User: The target is a TOBE domain protein from an unclassified Syntrophorhabdus, possibly just one domain of it.

Target sequence: MNTLRGKISELTTSGNMTLAGMDVDGTRMTAVMIGTPEKVSYLRMSGDVELLFNESAVSIGKMIEGQLSLNNQLDCTVERLVMGEILTQVILSFKGEHLTSLITTMSAKRLDLKAGDCVTAFIKTNEVMLKEPDGAGNGD

Starting minibinder: SDEEARERAIEIFAAAAEGAGDNYDLVERALELVEERPDIDPTTAELLAQKAANGVEFGLPEEHFQNIVDALEQ

A model of the two together, with the target as the first chain:
Amino acid sequence: MNTLRGKISELTTSGNMTLAGMDVDGTRMTAVMIGTPEKVSYLRMSGDVELLFNESAVSIGKMIEGQLSLNNQLDCTVERLVMGEILTQVILSFKGEHLTSLITTMSAKRLDLKAGDCVTAFIKTNEVMLKEPDGAGNGD
Amino acid sequence: SDEEARERAIEIFAAAAEGAGDNYDLVERALELVEERPDIDPTTAELLAQKAANGVEFGLPEEHFQNIVDALEQ
């Protein structure tokens, strides 16, 4: 599981769904939240949130040009790989924080991924979950 | 197809309910709504099911699952 911390910079609500835009260390990220600002107290402008997403939801692009519908694009450096026969875990550094991507070993080899490579991590907006950061509610 | 999306939604909700712990009743209620109401858009049902499964996996609070039930009741 990957976690990042961000601040809400945009909210668009339709029905029971809210599209949240967030600043994450200077990079814009987006998530679809089930709920509304009236019902969810931390869904507010400049509110602090935690972003949660699976390792399997992280795709890696190397030297990509053009535009993609994948809204979450994080400039990362490959820190290391743990290669299995079928699946490879790729440890990324994003602004000094670790993220993990789980891809096929075939894809890791095709991209010639190595420690030190500059890559883009891609995460679909609907694969990002939001929660209230720790320390917001310390019930007794 | 729509039938396939609805069936996937049902399967995903059922699996999520097994791991939901304290949120079992809300996830089961969401499953019942998808089963009881053929008018729910199957693509929306599948999205909500995926959000429920992720919520269980990430340990999200009761509010998350209540919001999913509320969305299905509309």

Where does the binder sit?

Expert: Its third and fourth helices cover target strands bearing Met17, Ile34, Leu52, Phe53 and Met129, along with neighboring loops. All structures and outcomes here, whether gains, losses or ties, are computed rather than measured.

User: Swaps are always in the binder, and the best design so far is the reference. The first round changes Ala17 to Lys, away from the interface, and Leu48 to Val, against target Ile34. True or false: predicted binding changes very little.

Expert: False; it improves, and this becomes the reference. Val48 still meets Ile34 and Lys17 makes no lasting contact, while binder Asn67 loses its hydrogen bond to Ile34's backbone. The contacts don't explain the gain.

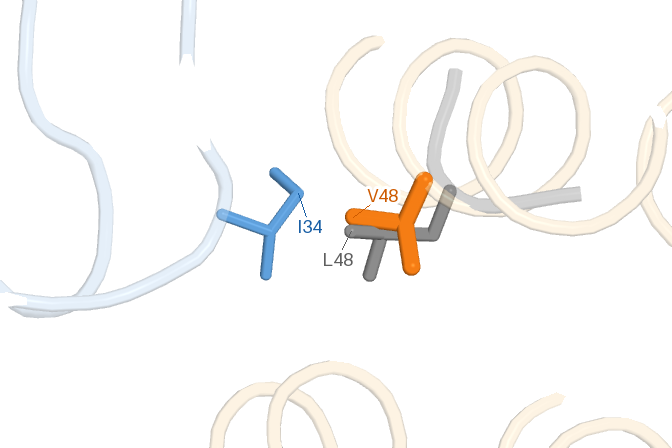
Leu48 to Val beside Ile34, with the old side chain gray, the new orange and target residues blue. Only one of the repeated predictions is pictured each time, with dashes for its possible hydrogen bonds; a bond that most other predictions lack is treated as absent in the text.

User: Next come Asn54 to Tyr and Gln74 to Met. Binder Asn54 rests on target Met129, and Gln74 hydrogen-bonds to target Asn16. The predicted consequence?

Expert: None, so the reference stays. Tyr54 keeps Met129 and hydrogen-bonds to target Glu127, while Met74 merely leans on Asn16. Gain and loss may cancel.

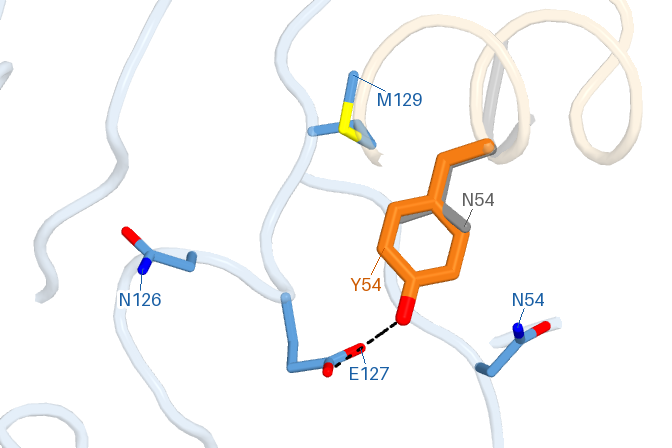
Binder Asn54 to Tyr, near target Glu127 and Met129.

User: Tell me whether Lys51 to Tyr with His64 to Tyr affects binding. Lys51 hydrogen-bonds to the target backbone at Val32, Asn126 and Val128 and lies against Ile34 and Met129, which His64 grazes.

Expert: It seems to: predicted binding weakens. Tyr51 keeps the packing but bonds only to Val32, and Tyr64 still grazes Met129. A hydroxyl probably cannot replace lysine's ammonium group among several backbone carbonyls.

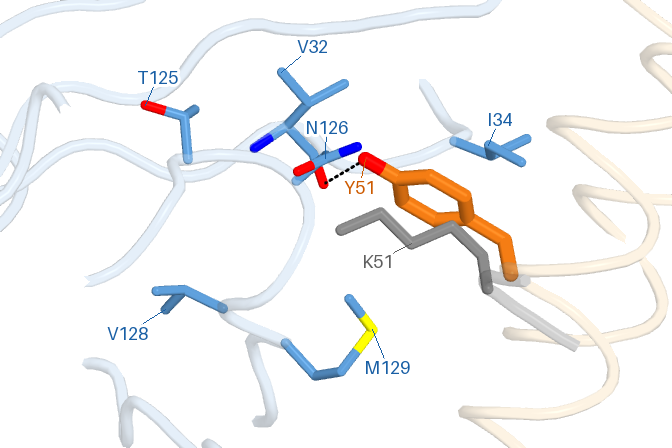
Lys51 to Tyr, near target Val32, Asn126 and Val128.

User: Now Asp2 to Lys, off the interface, and Ala71 to Phe, against target Asn16. True or false: predicted binding hardly changes.

Expert: True, and neither is kept. Lys2 stays uninvolved, while Phe71 also reaches target Met17 and Ile34. There appears to be room for a ring, but no clear reward.

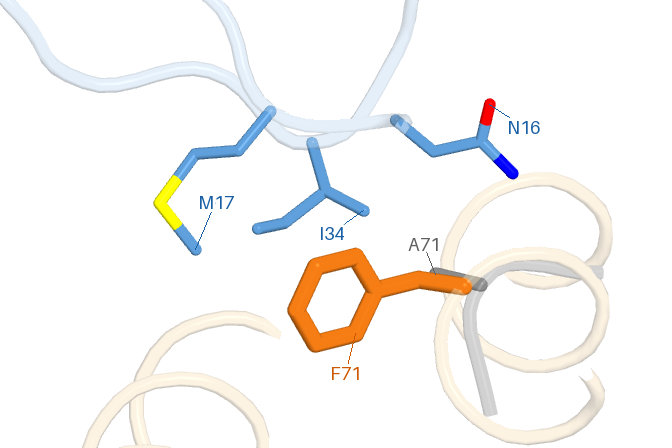
Ala71 to Phe, with target Asn16, Met17 and Ile34.

User: Leu47 to Tyr comes with Ala71 to Val. Leu47 sits against target Met17 and Asn126, and Ala71 against Asn16. A verdict on the prediction?

Expert: Decline, a steep one, with no reliable placement of the binder. Since position 71 accommodates Phe, crowding by Tyr47 is plausible, though branched valine could also disfavor the helix.

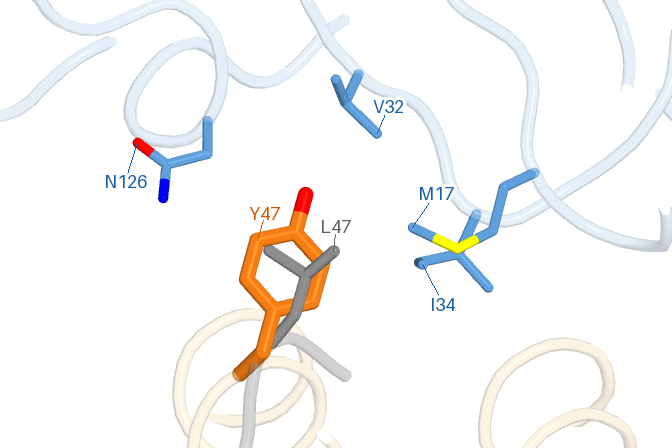
Leu47 to Tyr, near target Met17 and Asn126.

User: Does Lys51 to Met with Asn67 to Phe affect binding? Lys51 holds the target backbone, while Asn67 brushes target Ile34 and Val40.

Expert: It seems to: predicted binding weakens sharply, and the binder's position becomes uncertain. Methionine has similar reach but cannot donate lysine's hydrogen bonds. Phe67's bulk may contribute too.

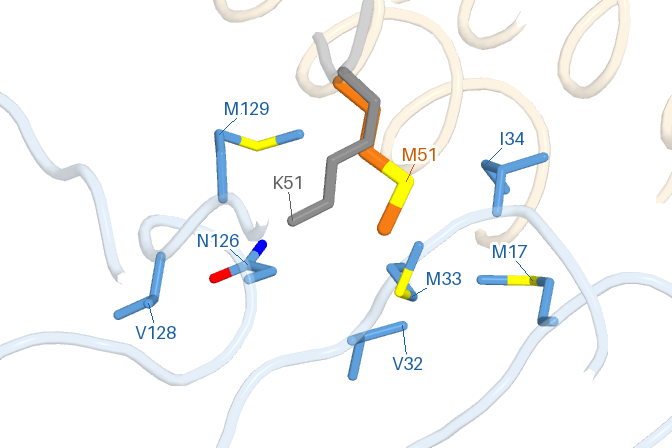
Lys51 to Met, near target Val32, Asn126 and Val128.

User: Take Val48 to Trp and Lys51 to Ile, where both old residues touch target Ile34 and Lys51 bonds to the backbone. True or false: little changes in predicted binding.

Expert: False; it deteriorates greatly, leaving no trustworthy complex. Isoleucine cannot make those bonds, and tryptophan may be too large beside Ile34.

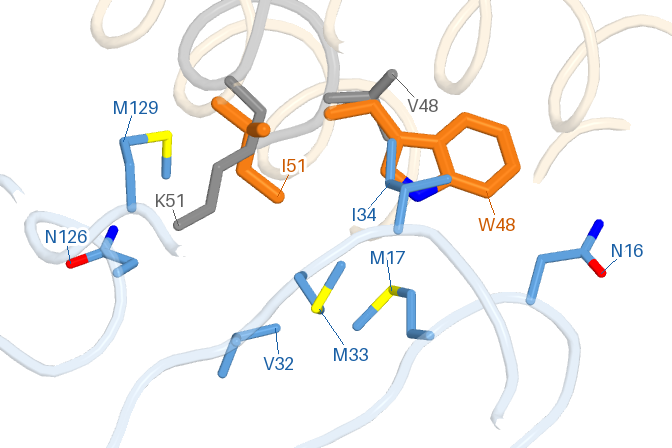
Val48 to Trp and Lys51 to Ile, around target Val32, Ile34 and Asn126.

User: Next are Gly55 to Leu and Phe58 to Thr. Gly55 skims target Met129, while Phe58 nestles among target Met1, Leu52, Phe53, Asn54 and Met129. The predicted effect?

Expert: Decline, and a large one, without a dependable binding position. Threonine probably leaves that largely hydrophobic patch uncovered, and Leu55 may crowd Met129.

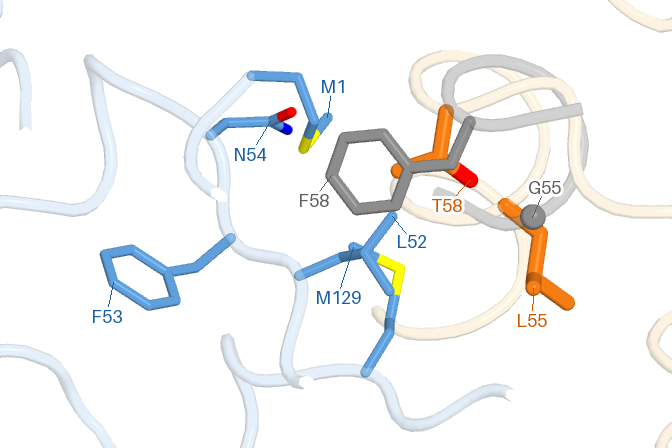
Gly55 to Leu and Phe58 to Thr, near target Leu52, Phe53 and Met129.

User: Tell me whether Gly55 to Gln with Leu60 to Pro matters. Gly55 lies near target Met129, and Leu60, in a loop, rests on target Lys131.

Expert: It seems to: predicted binding falls steeply, and no convincing arrangement emerges. Glutamine may be too long here, or proline may distort the loop.

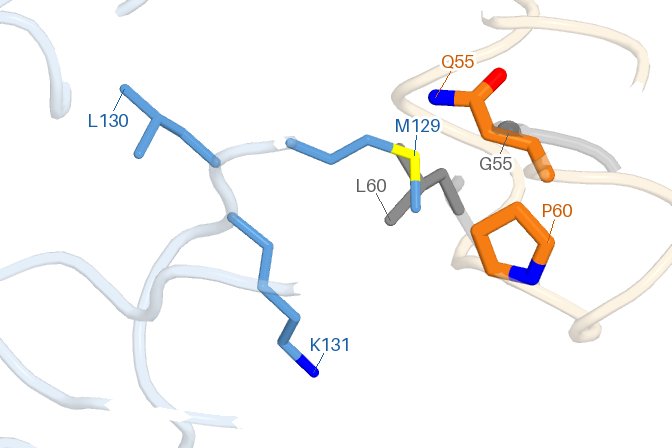
Gly55 to Gln and Leu60 to Pro, beside target Met129 and Lys131.

User: This round has Glu57 to Ala and His64 to Glu. Glu57 hydrogen-bonds to target Asn54, and His64 grazes target Met129. True or false: predicted binding stays much the same.

Expert: False; it deteriorates. Glu64 bonds to target Tyr42 and touches Lys131, but Ala57 loses contact. Binder Ile68 also leaves Ile34, and Ala71 and Gln74 leave Asn16. These losses apparently outweigh the new contacts.

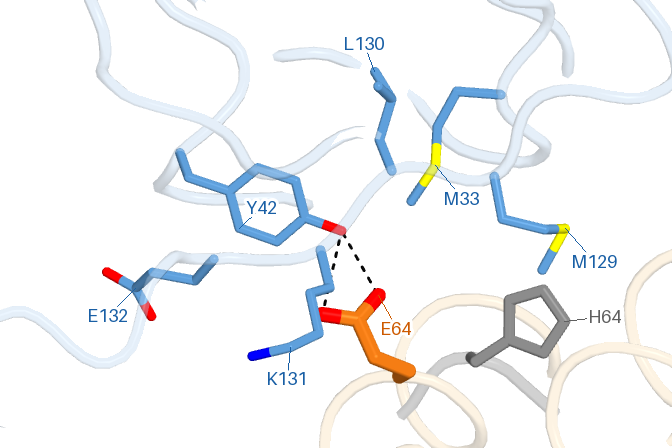
His64 to Glu, near target Tyr42 and Lys131.

User: What about Glu57 to Leu with Phe58 to Tyr? Both old residues contact target Asn54, with Phe58 also covering the patch around Leu52. One word?

Expert: Decline, predicted to be severe, with no credible docking. Leucine cannot keep Glu57's hydrogen bond, and tyrosine may push a hydroxyl into nonpolar surroundings.

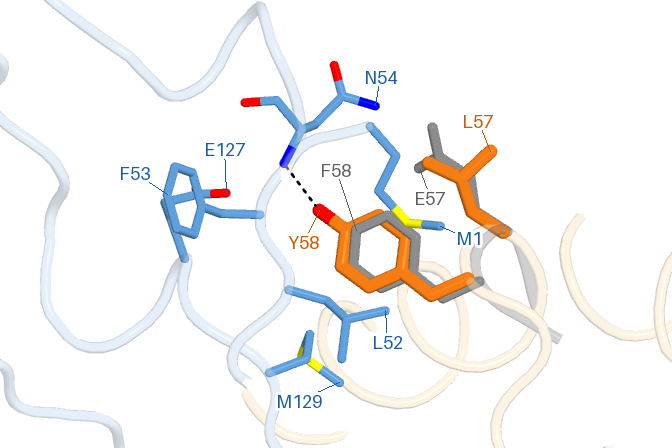
Glu57 to Leu and Phe58 to Tyr, near target Leu52, Phe53 and Asn54.

User: Is binding affected by Ala15 to Ser, off the interface, with Gly55 to Ala, at the edge of target Met129?

Expert: It seems so: predicted binding improves greatly, making this the reference. Ser15 stays off the target and Ala55 only skims Met129, so contacts explain little. Alanine may steady the helix while fitting where Leu and Gln might not, though Ser15 could share the credit.

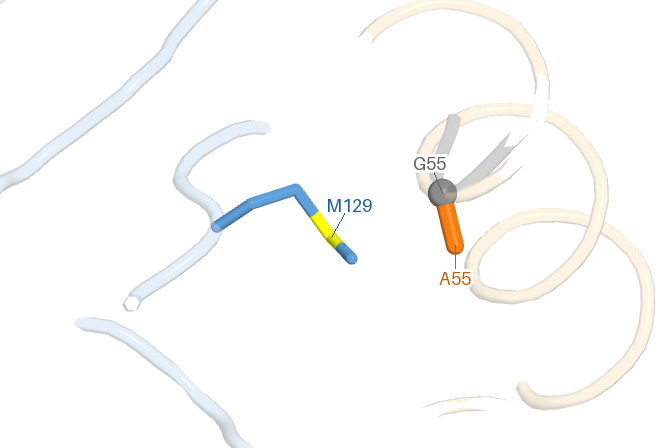
Gly55 to Ala, beside target Met129.

User: Now Glu57 to Met and Glu63 to Arg. Glu57 bonds to target Asn54, and Glu63 brushes target Lys39, Val40 and Tyr42. True or false: the prediction barely moves.

Expert: False; predicted binding deteriorates greatly, although Arg63 forms a salt bridge with target Glu132. Met57 touches Asn54 without bonding, which may be the cost, as may placing arginine near Lys39.

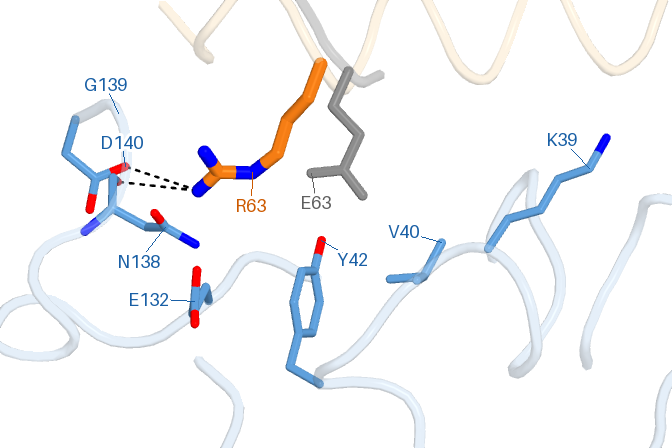
Glu63 to Arg, with target Lys39, Tyr42 and Glu132.

User: Lys51 to Leu joins Glu63 to Trp. Lys51 grips the target backbone, and Glu63 lightly touches the loop around target Tyr42. Your prediction?

Expert: Decline, a drastic one, leaving the binder's placement in doubt. Leucine likely strands the carbonyls that lysine satisfies, though Trp63 may also interfere.

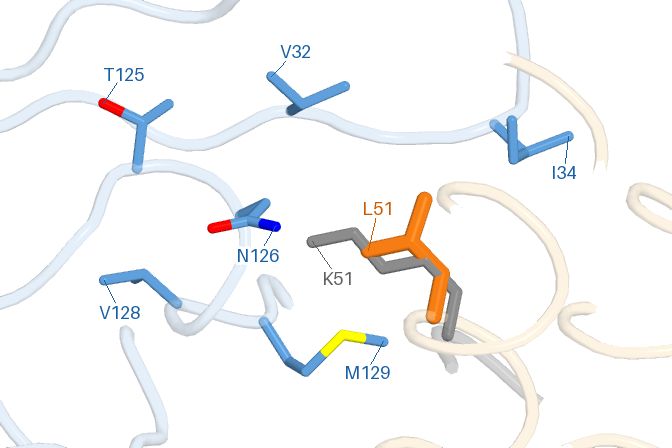
Lys51 to Leu, near target Val32, Asn126 and Val128.

User: Tell me whether Phe58 to Asn with His64 to Glu affects binding. Phe58 covers the target's Leu52 patch, and His64 now rests on target Lys131.

Expert: It seems to: predicted binding weakens greatly, with no reliable complex. An earlier Glu64 design still docks, which points to small, polar Asn58 as a poor substitute for the ring.

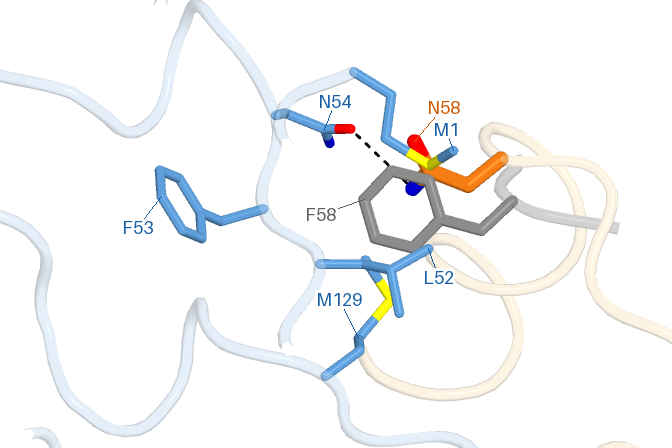
Phe58 to Asn, near target Met1, Leu52, Phe53 and Met129.

User: Next, Thr44 to Ile and Glu63 to His. Thr44 has no lasting target contact, and Glu63 brushes target Lys39, Val40 and Tyr42. True or false: predicted binding changes very little.

Expert: False; it improves, and both swaps enter the reference. His63 hydrogen-bonds to Tyr42 and lies against it, while Ile44 just reaches target Met17. A compact polar ring plausibly suits tyrosine, though neither swap is tested alone.

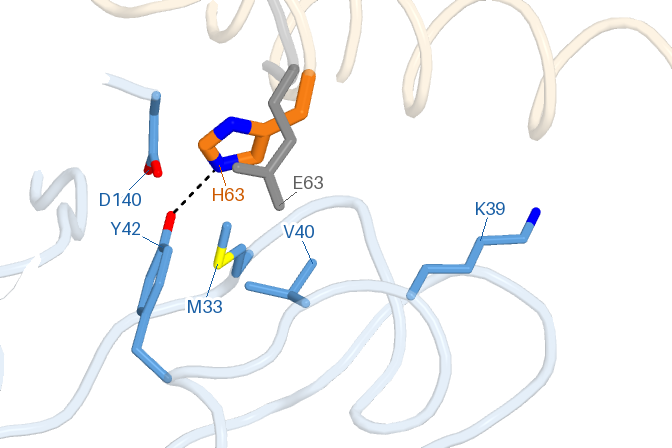
Glu63 to His, near target Lys39, Val40 and Tyr42.

User: Consider Lys51 to Met with Gln74 to Asn. Lys51 bonds to the target backbone, and Gln74 to target Asn16. In a word?

Expert: Decline, predicted to be large. Met51 touches Val32 and Ile34 but loses the backbone bonds and Met129. Asn74 leaves Asn16, and binder Leu47 leaves Met17. An earlier round loses Gln74's bond without net harm, so losing lysine is the likelier cause.

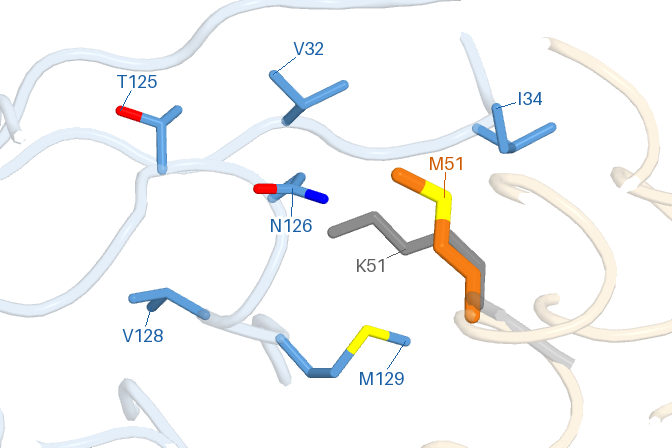
Lys51 to Met, near target Val32, Ile34 and Met129.

User: Which design comes out best?

Expert: The one carrying Ala15 to Ser, Ala17 to Lys, Thr44 to Ile, Leu48 to Val, Gly55 to Ala and Glu63 to His. It is predicted to bind far better than the start, with a confidently modelled interface.

Its sequence: SDEEARERAIEIFASAKEGAGDNYDLVERALELVEERPDIDPTIAELVAQKAANAVEFGLPEHHFQNIVDALEQ

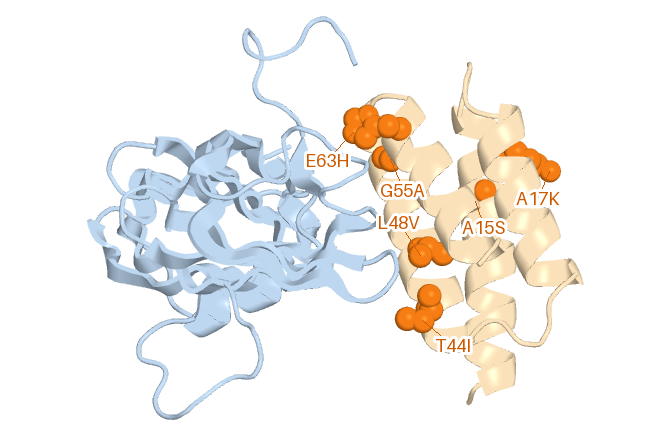
The final complex, target pale blue and binder pale orange, with side chains that differ from the start as orange spheres.

User: What does this target want from a binder?

Expert: The predictions favor Lys51 bonding to the target backbone at Val32, Asn126 and Val128, Phe58 on the hydrophobic patch around target Leu52 and Met129, and Glu57 bonding to target Asn54. Every round replacing one of these fares worse, though always alongside another swap.

Around them, they favor aliphatic binder residues: Leu47 on target Met17, Val48 and Ile68 on Ile34, Leu60 on Met129 and Lys131, and a small Ala55. Along the fourth helix, polar partners fit: His63 with target Tyr42, Asn67 with Ile34's backbone, and Asp70 in a salt bridge with Lys39.

They disfavor nonpolar replacements at binder positions 51 and 57, added polarity at 58 and, less certainly, bulk at 47, 48 and 55 or proline at 60. Extra contacts alone, as with Tyr54, Phe71 or Arg63, do not ensure a predicted gain.